# A nanobody against a fungal cyclin-dependent kinase regulatory subunit

The starting design is a 113-residue nanobody modelled against strands and adjoining loops of the cyclin-dependent kinases regulatory subunit from Rhizopus microsporus.

Target sequence: MERVQKQKDVLDYEDKITYSSRYFDDIYEYRHVILPLEIARWLPHHGLMTEEECRALGVSQSVGWQHYMVHAPEPHILLFRRERDFLKKYPELAEKMKEEQEAKKREKEEELIKPRERDESMTTLSESSNAKPDAFVPEKP

Starting nanobody: EVQLVESGGGVVQPGGSLRLSCVASRINIRNSLIAWYRQTPGNQRDWLATILPPNITFYADSVKGRFTVSRDNAKNTVYLQMNSLRPEDTALYYCRDVITSYWGQGTLVTVSS

Folding the sequences together gives this model.
């Protein structure tokens, strides 16, 4: 089924996702994330993705990044922004969003373990890393 | 308001080279996504190349290997180096600030014998 193939492609290729450093204007901080073709084929036909949808494609970054536009010639380059210094300005909101993200991740993992959706092709891959965790979020913001 | 001004167009023989310039004001190109397009009469604008911070570039297949996009942050200018020009490269060339969707006025390139 397409859902199984999507999950396999994400697991197989999430470590090939490329994350940029941040860049800034007076209002926003920005970054872009470049998806490999094997994941990019699962991009929605039109439009912007939610934070949850981006994470379902294997994107691993701190909370609050908005997929704010699509550059049509290269839709596999995900363009993100959030308010400049977001994590410093809103530490309590960021923690709440992180807790919500972790709760959704646990719920999704529990559904994957249910017997009717398991098969041999989903045998655990090695510990090869998920996409790089928020490597582009400065450690000291 | 953002302003982009293209220059460097002209008439060149097949196989020749030109370098186009896109001078920006009221934005800092160091942090901008700048794309080049071209347009022939009666057709939509065709995307050619994009440069993203810090200096990541992408090209349409039709120009890959012949065209190079670059920038000079000190001059707030993006360049399109066009080599091995062909008659089908004849067009009006535009730069665009992708985030604001501002377009320059264009510069004409004519490739003919």
């Amino acid at each position: 089924m397409e859902r199984v193939q999507k999950q396999k492609d994400v697991l197989d290729y999430e470590d090939k996702i490329t994350y940029s450093s941040r860049y800034f204007d007076d209002i926003y901080e920005y970054r872009h994330v470049i998806l490999p073709l094997e994941i990019a084929r699962w991009l929605p036909h039109h439009g912007l993705m939610t934070e949850e949808e981006c994470r379902a494609l294997g994107v691993s970054q701190s909370v609050g990044w908005q997929h704010y536009m699509v550059h049509a010639p290269e839709p596999h380059i995900l363009l993100f922004r959030r308010e400049r210094d977001f994590l410093k300005k809103y530490p309590e909101l960021a923690e709440k969003m992180k807790e919500e993200q972790e709760a959704k991740k646990r719920e999704k993992e529990e559904e994957l373990i249910k017997p009717r959706e398991r098969d041999e092709s989903m045998t655990t891959l090695s510990e090869s890393s998920n996409a790089k965790p928020d490597a582009f979020v400065p450690e000291k913001p | 308001e953002v302003q982009l001004v293209e220059s460097g167009g002209g008439v060149v023989q097949p196989g020749g080279s030109l370098r186009l310039s896109c001078v920006a004001s009221r934005i800092n190109i160091r942090n901008s996504l700048i794309a080049w397009y071209r347009q022939t009469p009666g057709n939509q604008r065709d995307w050619l190349a994009t440069i993203l911070p810090p200096n990541i570039t992408f090209y349409a297949d039709s120009v890959k290997g012949r065209f190079t996009v670059s920038r000079d942050n000190a001059k707030n200018t993006v360049y399109l180096q066009m080599n091995s020009l062909r008659p089908e490269d004849t067009a009006l060339y535009y730069c665009r600030d992708v985030i604001t969707s501002y377009w320059g006025q264009g510069t004409l390139v004519t490739v003919s014998s």

Residues are numbered sequentially along each chain, not by an antibody scheme. In the binder's CDR1, N31 hydrogen-bonds to the backbone of target F24, and L33 rests on target L79. In CDR2, T50 touches and hydrogen-bonds to target H71, while L52, P53 and F58 together cover target Y23, H32, E74 and I77. Framework W47 lies against target P73 and E74, and V98 in CDR3 meets target H71.

All structures and outcomes here come from computation, with nothing measured experimentally.

## Around target H71

Round 1. Binder A35, in CDR1, only grazes target H71. What does A35→N do?

Prediction: The modelled interface deteriorates, and the starting design remains the running best. The variant cannot be placed reliably. A larger, polar side chain may be hard to accommodate here.

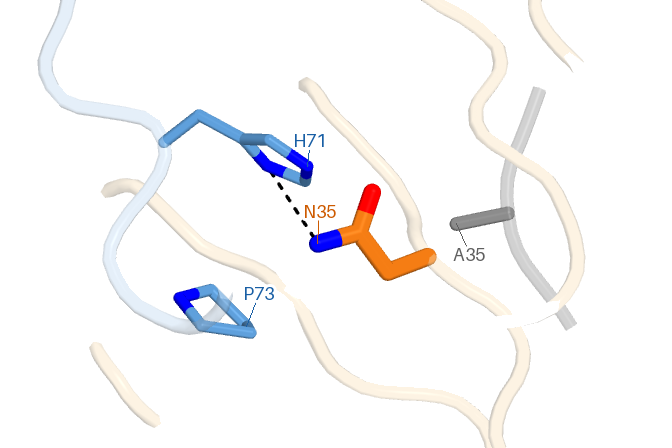
A35→N near target H71 and P73, with the old side chain in gray, the new one in orange and target residues in blue. The close-ups each come from a single predicted structure, whose polar contacts are dashed; only those that persist from model to model count as bonds in the text.

Round 2. Binder V98 rests against target H71. How does V98→L fare?

Prediction: It scores above the start and becomes the running best. L98 still meets H71, and neighbouring binder I99 gains contact with target Y30. Leucine's longer reach may let CDR3 settle more favorably.

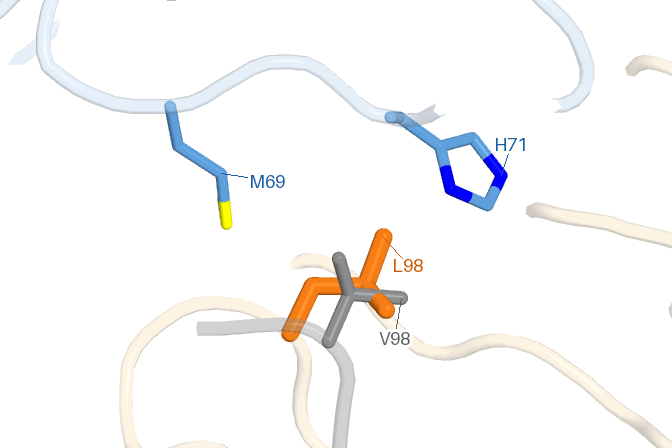
V98→L beside target M69 and H71.

Round 3. Binder L98 now lies on target H71. What follows from swapping in its isomer, L98→I?

Prediction: The result is a predicted loss, so leucine stays. I98 touches both target M69 and H71, so the contacts alone do not explain the loss. Branching next to the backbone, as in valine, may fit less well.

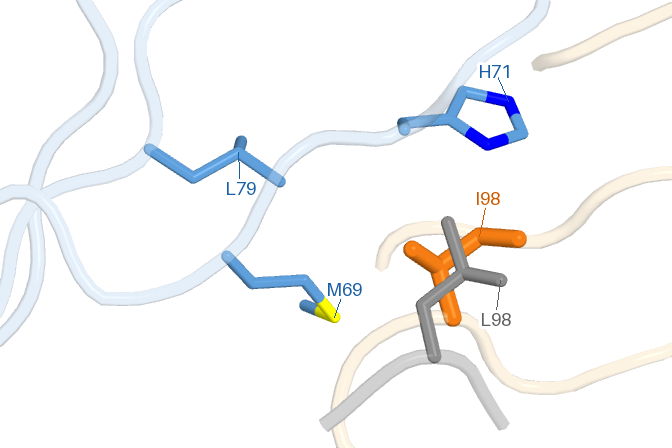
L98→I with target M69, H71 and L79.

## Contacts with target Y23 and H71

Round 4. Binder P53, in CDR2, sits against target Y23. What is the effect of P53→H?

Prediction: This is a far poorer predicted binder, and proline is retained. No dependable binding arrangement emerges. Proline probably both restrains the loop and offers the tyrosine ring a compact surface.

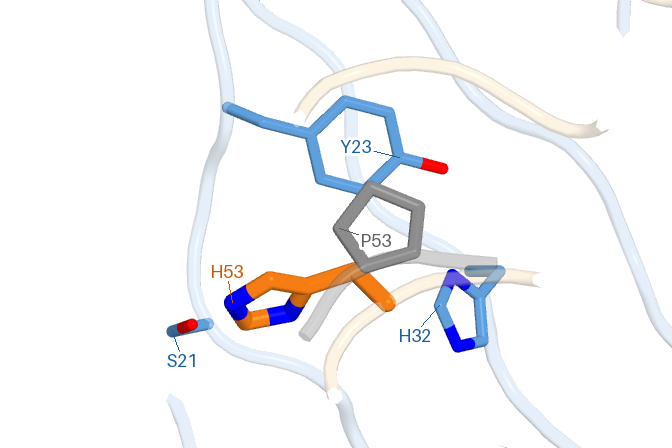
P53→H near target S21, Y23 and H32.

Round 5. Binder L98 presents an aliphatic side chain to target H71. What happens with the aromatic L98→F?

Prediction: The variant scores far below the running best and is dropped. Its position on the target is uncertain, which suggests that the rigid ring is too bulky for this spot.

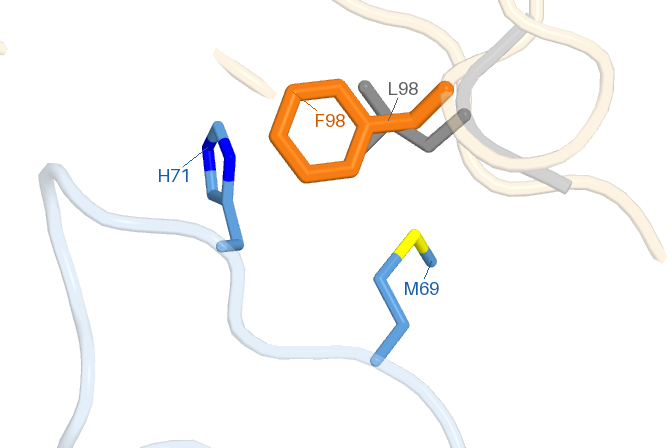
L98→F, overlaid on the earlier design's pose, with target M69 and H71.

## CDR1 and its surroundings

Round 6. In the running best, binder L33 leans on target Y23 and L79. How does L33→I compare?

Prediction: The modelled interface improves, and I33 is carried forward with L98. I33 only brushes target Y23, Y68 and L79, but binder L98 now also reaches target M69. The benefit may be indirect, through a small change in how the binder is seated.

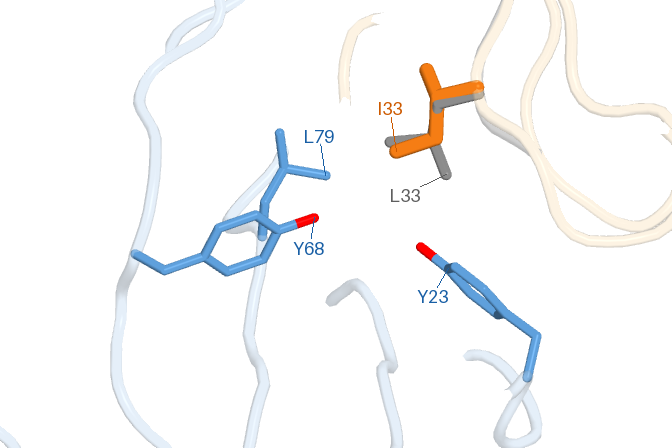
L33→I among target Y23, Y68 and L79.

Round 7. Binder I29 has no consistent contact with the target. What comes of I29→V?

Prediction: The score is essentially unchanged, and the running best keeps I29. Valine makes no lasting contact either, so the missing methyl group probably matters little to the interface.

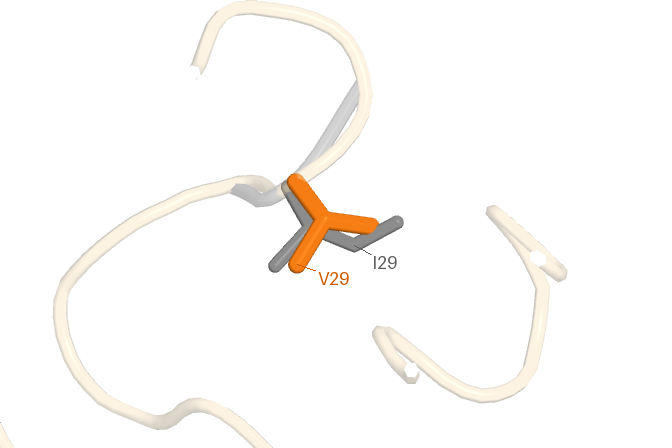
I29→V, with no target residue close enough to be drawn.

Round 8. Binder N31 touches target Y23 and hydrogen-bonds to the backbone of target F24. What does N31→R bring?

Prediction: A large predicted loss follows, so N31 stays. The variant finds no convincing placement. Arginine can donate hydrogen bonds, but it is probably too long to reproduce this close approach to the backbone.

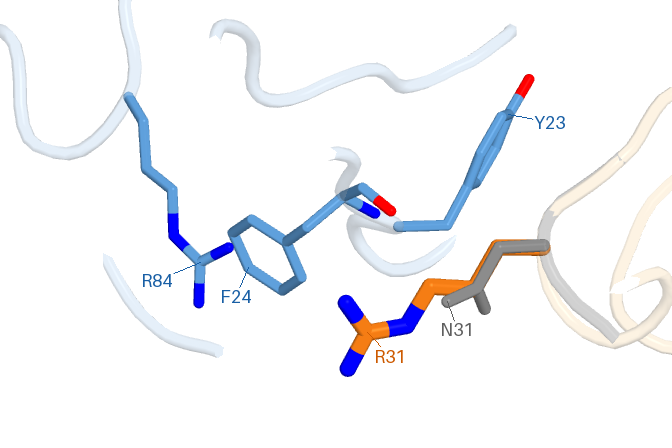
N31→R, overlaid on the earlier design's pose, with target Y23, F24 and R84.

Round 9. Both target partners of binder N31, Y23 and F24, are aromatic. How does N31→Y perform?

Prediction: It is far inferior by the score and is set aside. The model settles on no reliable complex. Any ring stacking seems insufficient to offset the added bulk and the likely loss of the backbone hydrogen bond.

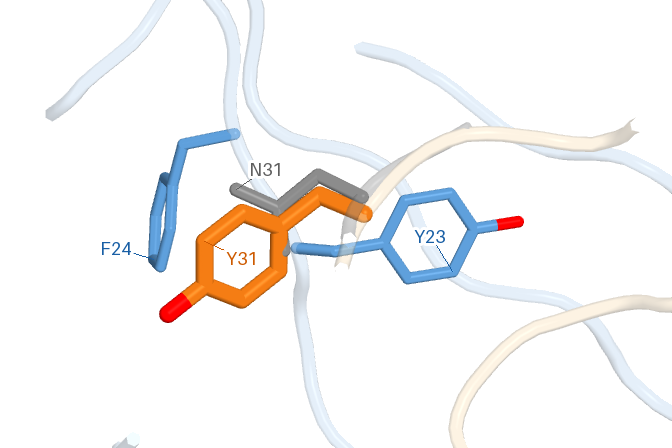
N31→Y, overlaid on the earlier design's pose, with target Y23 and F24.

## CDR2 over target I77

Round 10. Binder F58 lies across target E74 and I77. What happens when F58→Y adds a hydroxyl?

Prediction: The modelled interface deteriorates sharply, and phenylalanine is kept. Y58 touches the same residues, but the binder shifts on the target. The hydroxyl may need room or a polar partner that the earlier arrangement cannot supply.

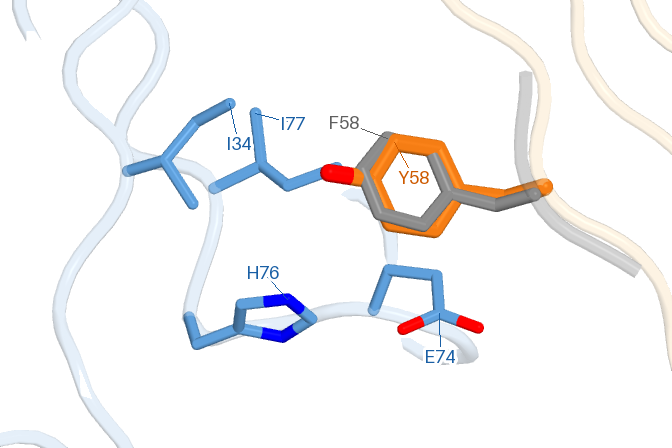
F58→Y with target I34, E74, H76 and I77.

Round 11. Binder L52 contacts target H32 and I77. Where does L52→I leave the design?

Prediction: It scores far below the running best, which keeps L52. No trustworthy placement is found. Moving the branch toward the backbone may crowd the loop or withdraw bulk from the target's strands.

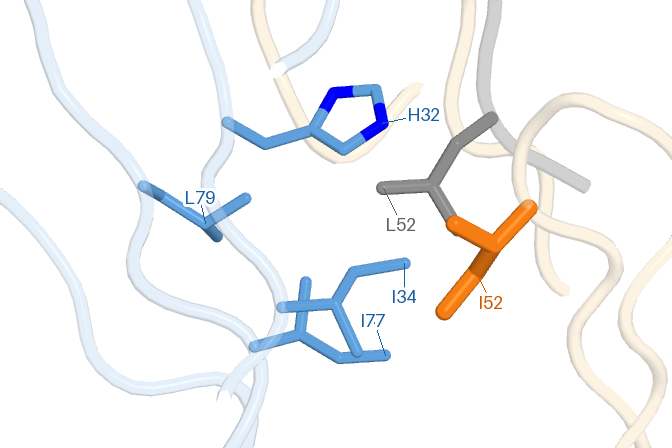
L52→I facing target H32, I34, I77 and L79.

## Target aromatics Y23, F24 and Y30

Round 12. Binder N31 uses a small amide side chain to meet target Y23 and the F24 backbone. What is the result of N31→H?

Prediction: Histidine makes a much poorer predicted binder, and asparagine remains. The binding geometry is again unresolved. Together with arginine and tyrosine, this suggests that hydrogen-bonding ability is not enough without asparagine's size and shape.

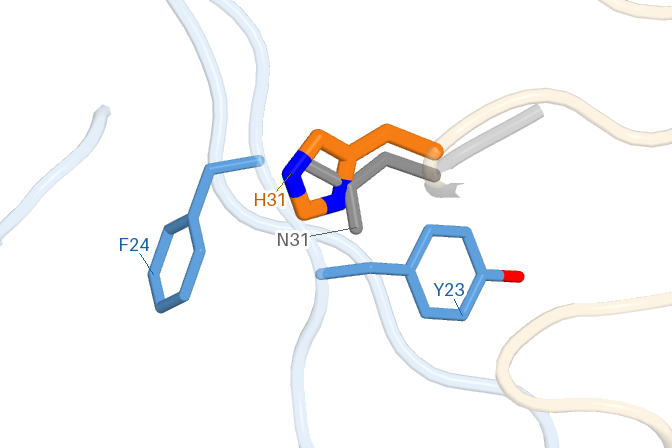
N31→H beside target Y23 and F24.

Round 13. Binder I99 rests on target Y30. How does the design respond to I99→V?

Prediction: The predicted loss is large, so I99 is retained. The variant cannot be positioned with confidence, and valine may be too short to cover Y30. The same mutation was about neutral at binder position 29, which lacks a steady target partner.

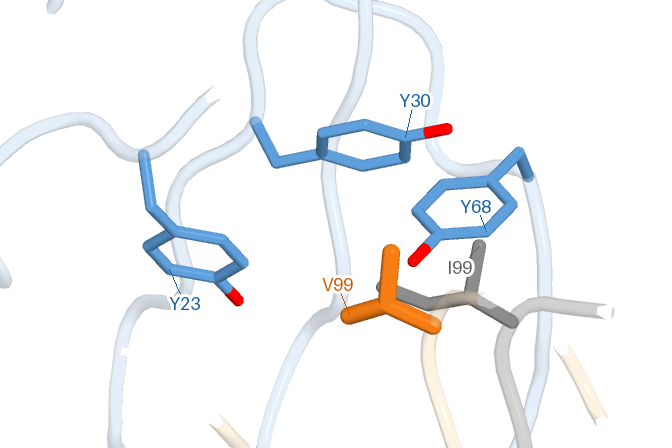
I99→V near target Y23, Y30 and Y68.

## The target surface from M69 to L79

Round 14. Binder L98 contacts target M69 and H71. With I33 now present, what does the reversal L98→V do?

Prediction: The variant is far inferior by the score, and L98 stays. V98 still touches both residues, but binder W47 loses its hydrogen bond and packing with target H71, and binder T50 loses its packing there too. Leucine appears to support the whole cluster around this histidine.

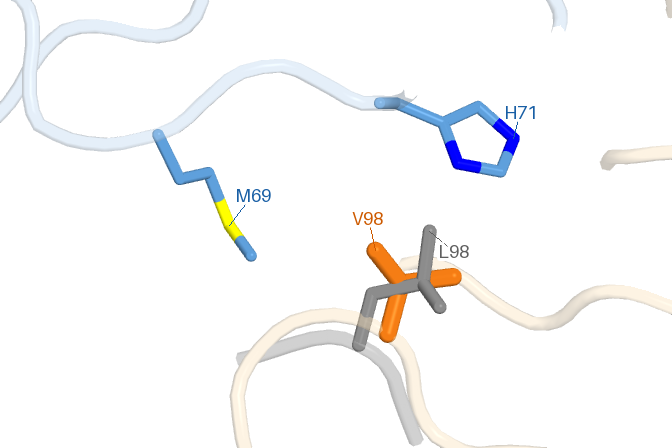
L98→V beside target M69 and H71.

Round 15. Binder L52 sits on target H32 and I77. What does introducing a ring with L52→F do?

Prediction: The mutation gives a predicted gain and joins the running best. F52 keeps both contacts and adds target L79. The broad ring probably spans more of this largely hydrophobic strand surface than leucine or isoleucine can.

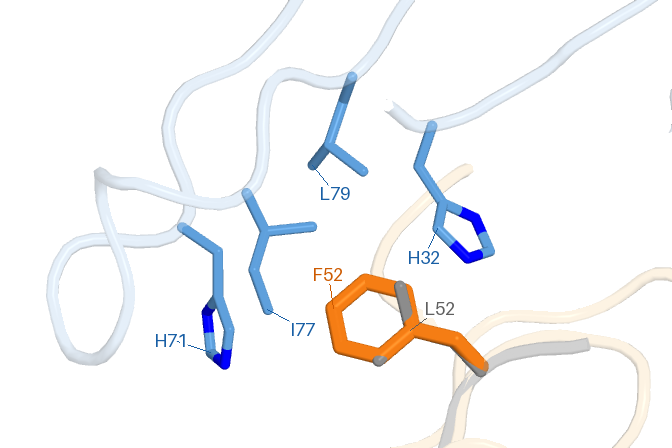
L52→F with target H32, H71, I77 and L79.

## The whole interface

The best design overall carries L33→I, L52→F and V98→L. It scores far above the start, and its interface is predicted with confidence.

Final nanobody: EVQLVESGGGVVQPGGSLRLSCVASRINIRNSIIAWYRQTPGNQRDWLATIFPPNITFYADSVKGRFTVSRDNAKNTVYLQMNSLRPEDTALYYCRDLITSYWGQGTLVTVSS

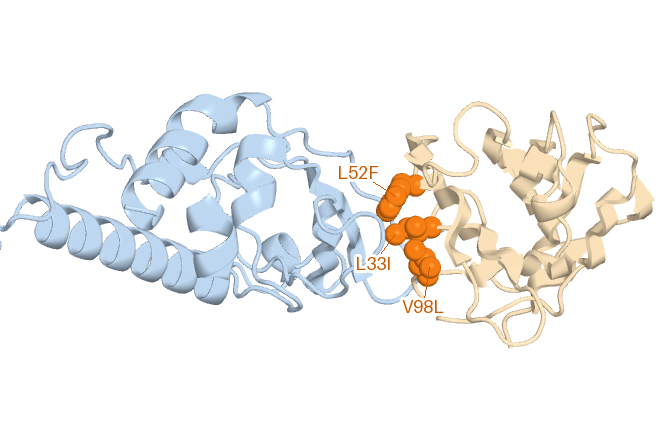
The final complex, with the target in pale blue, the binder in pale orange and side chains that differ from the start as orange spheres.

The predictions favor a closely fitted, mostly hydrophobic binder surface, with hydrogen bonds to target H71 and the F24 backbone. Binder W47 and T50, neither of which was varied, touch and hydrogen-bond to H71, while leucine at 98 covers target M69 and H71. Phenylalanines at binder positions 52 and 58 share target I77, with F52 extending to H32 and L79. Binder N31 and P53 meet target Y23, with N31 supplying the backbone hydrogen bond, and isoleucine at 99 covers target Y30. Isoleucine is also preferred at binder position 33 despite its light contact.

In the binder, the predictions argue against bulkier residues at 31, asparagine at 35, isoleucine at 52, histidine at 53, an added hydroxyl at 58, β-branched residues or phenylalanine at 98, and a shorter side chain at 99. Shape appears to matter as much as hydrophobicity, since replacing leucine with isoleucine is a predicted gain at 33 but a predicted loss at 52 and 98.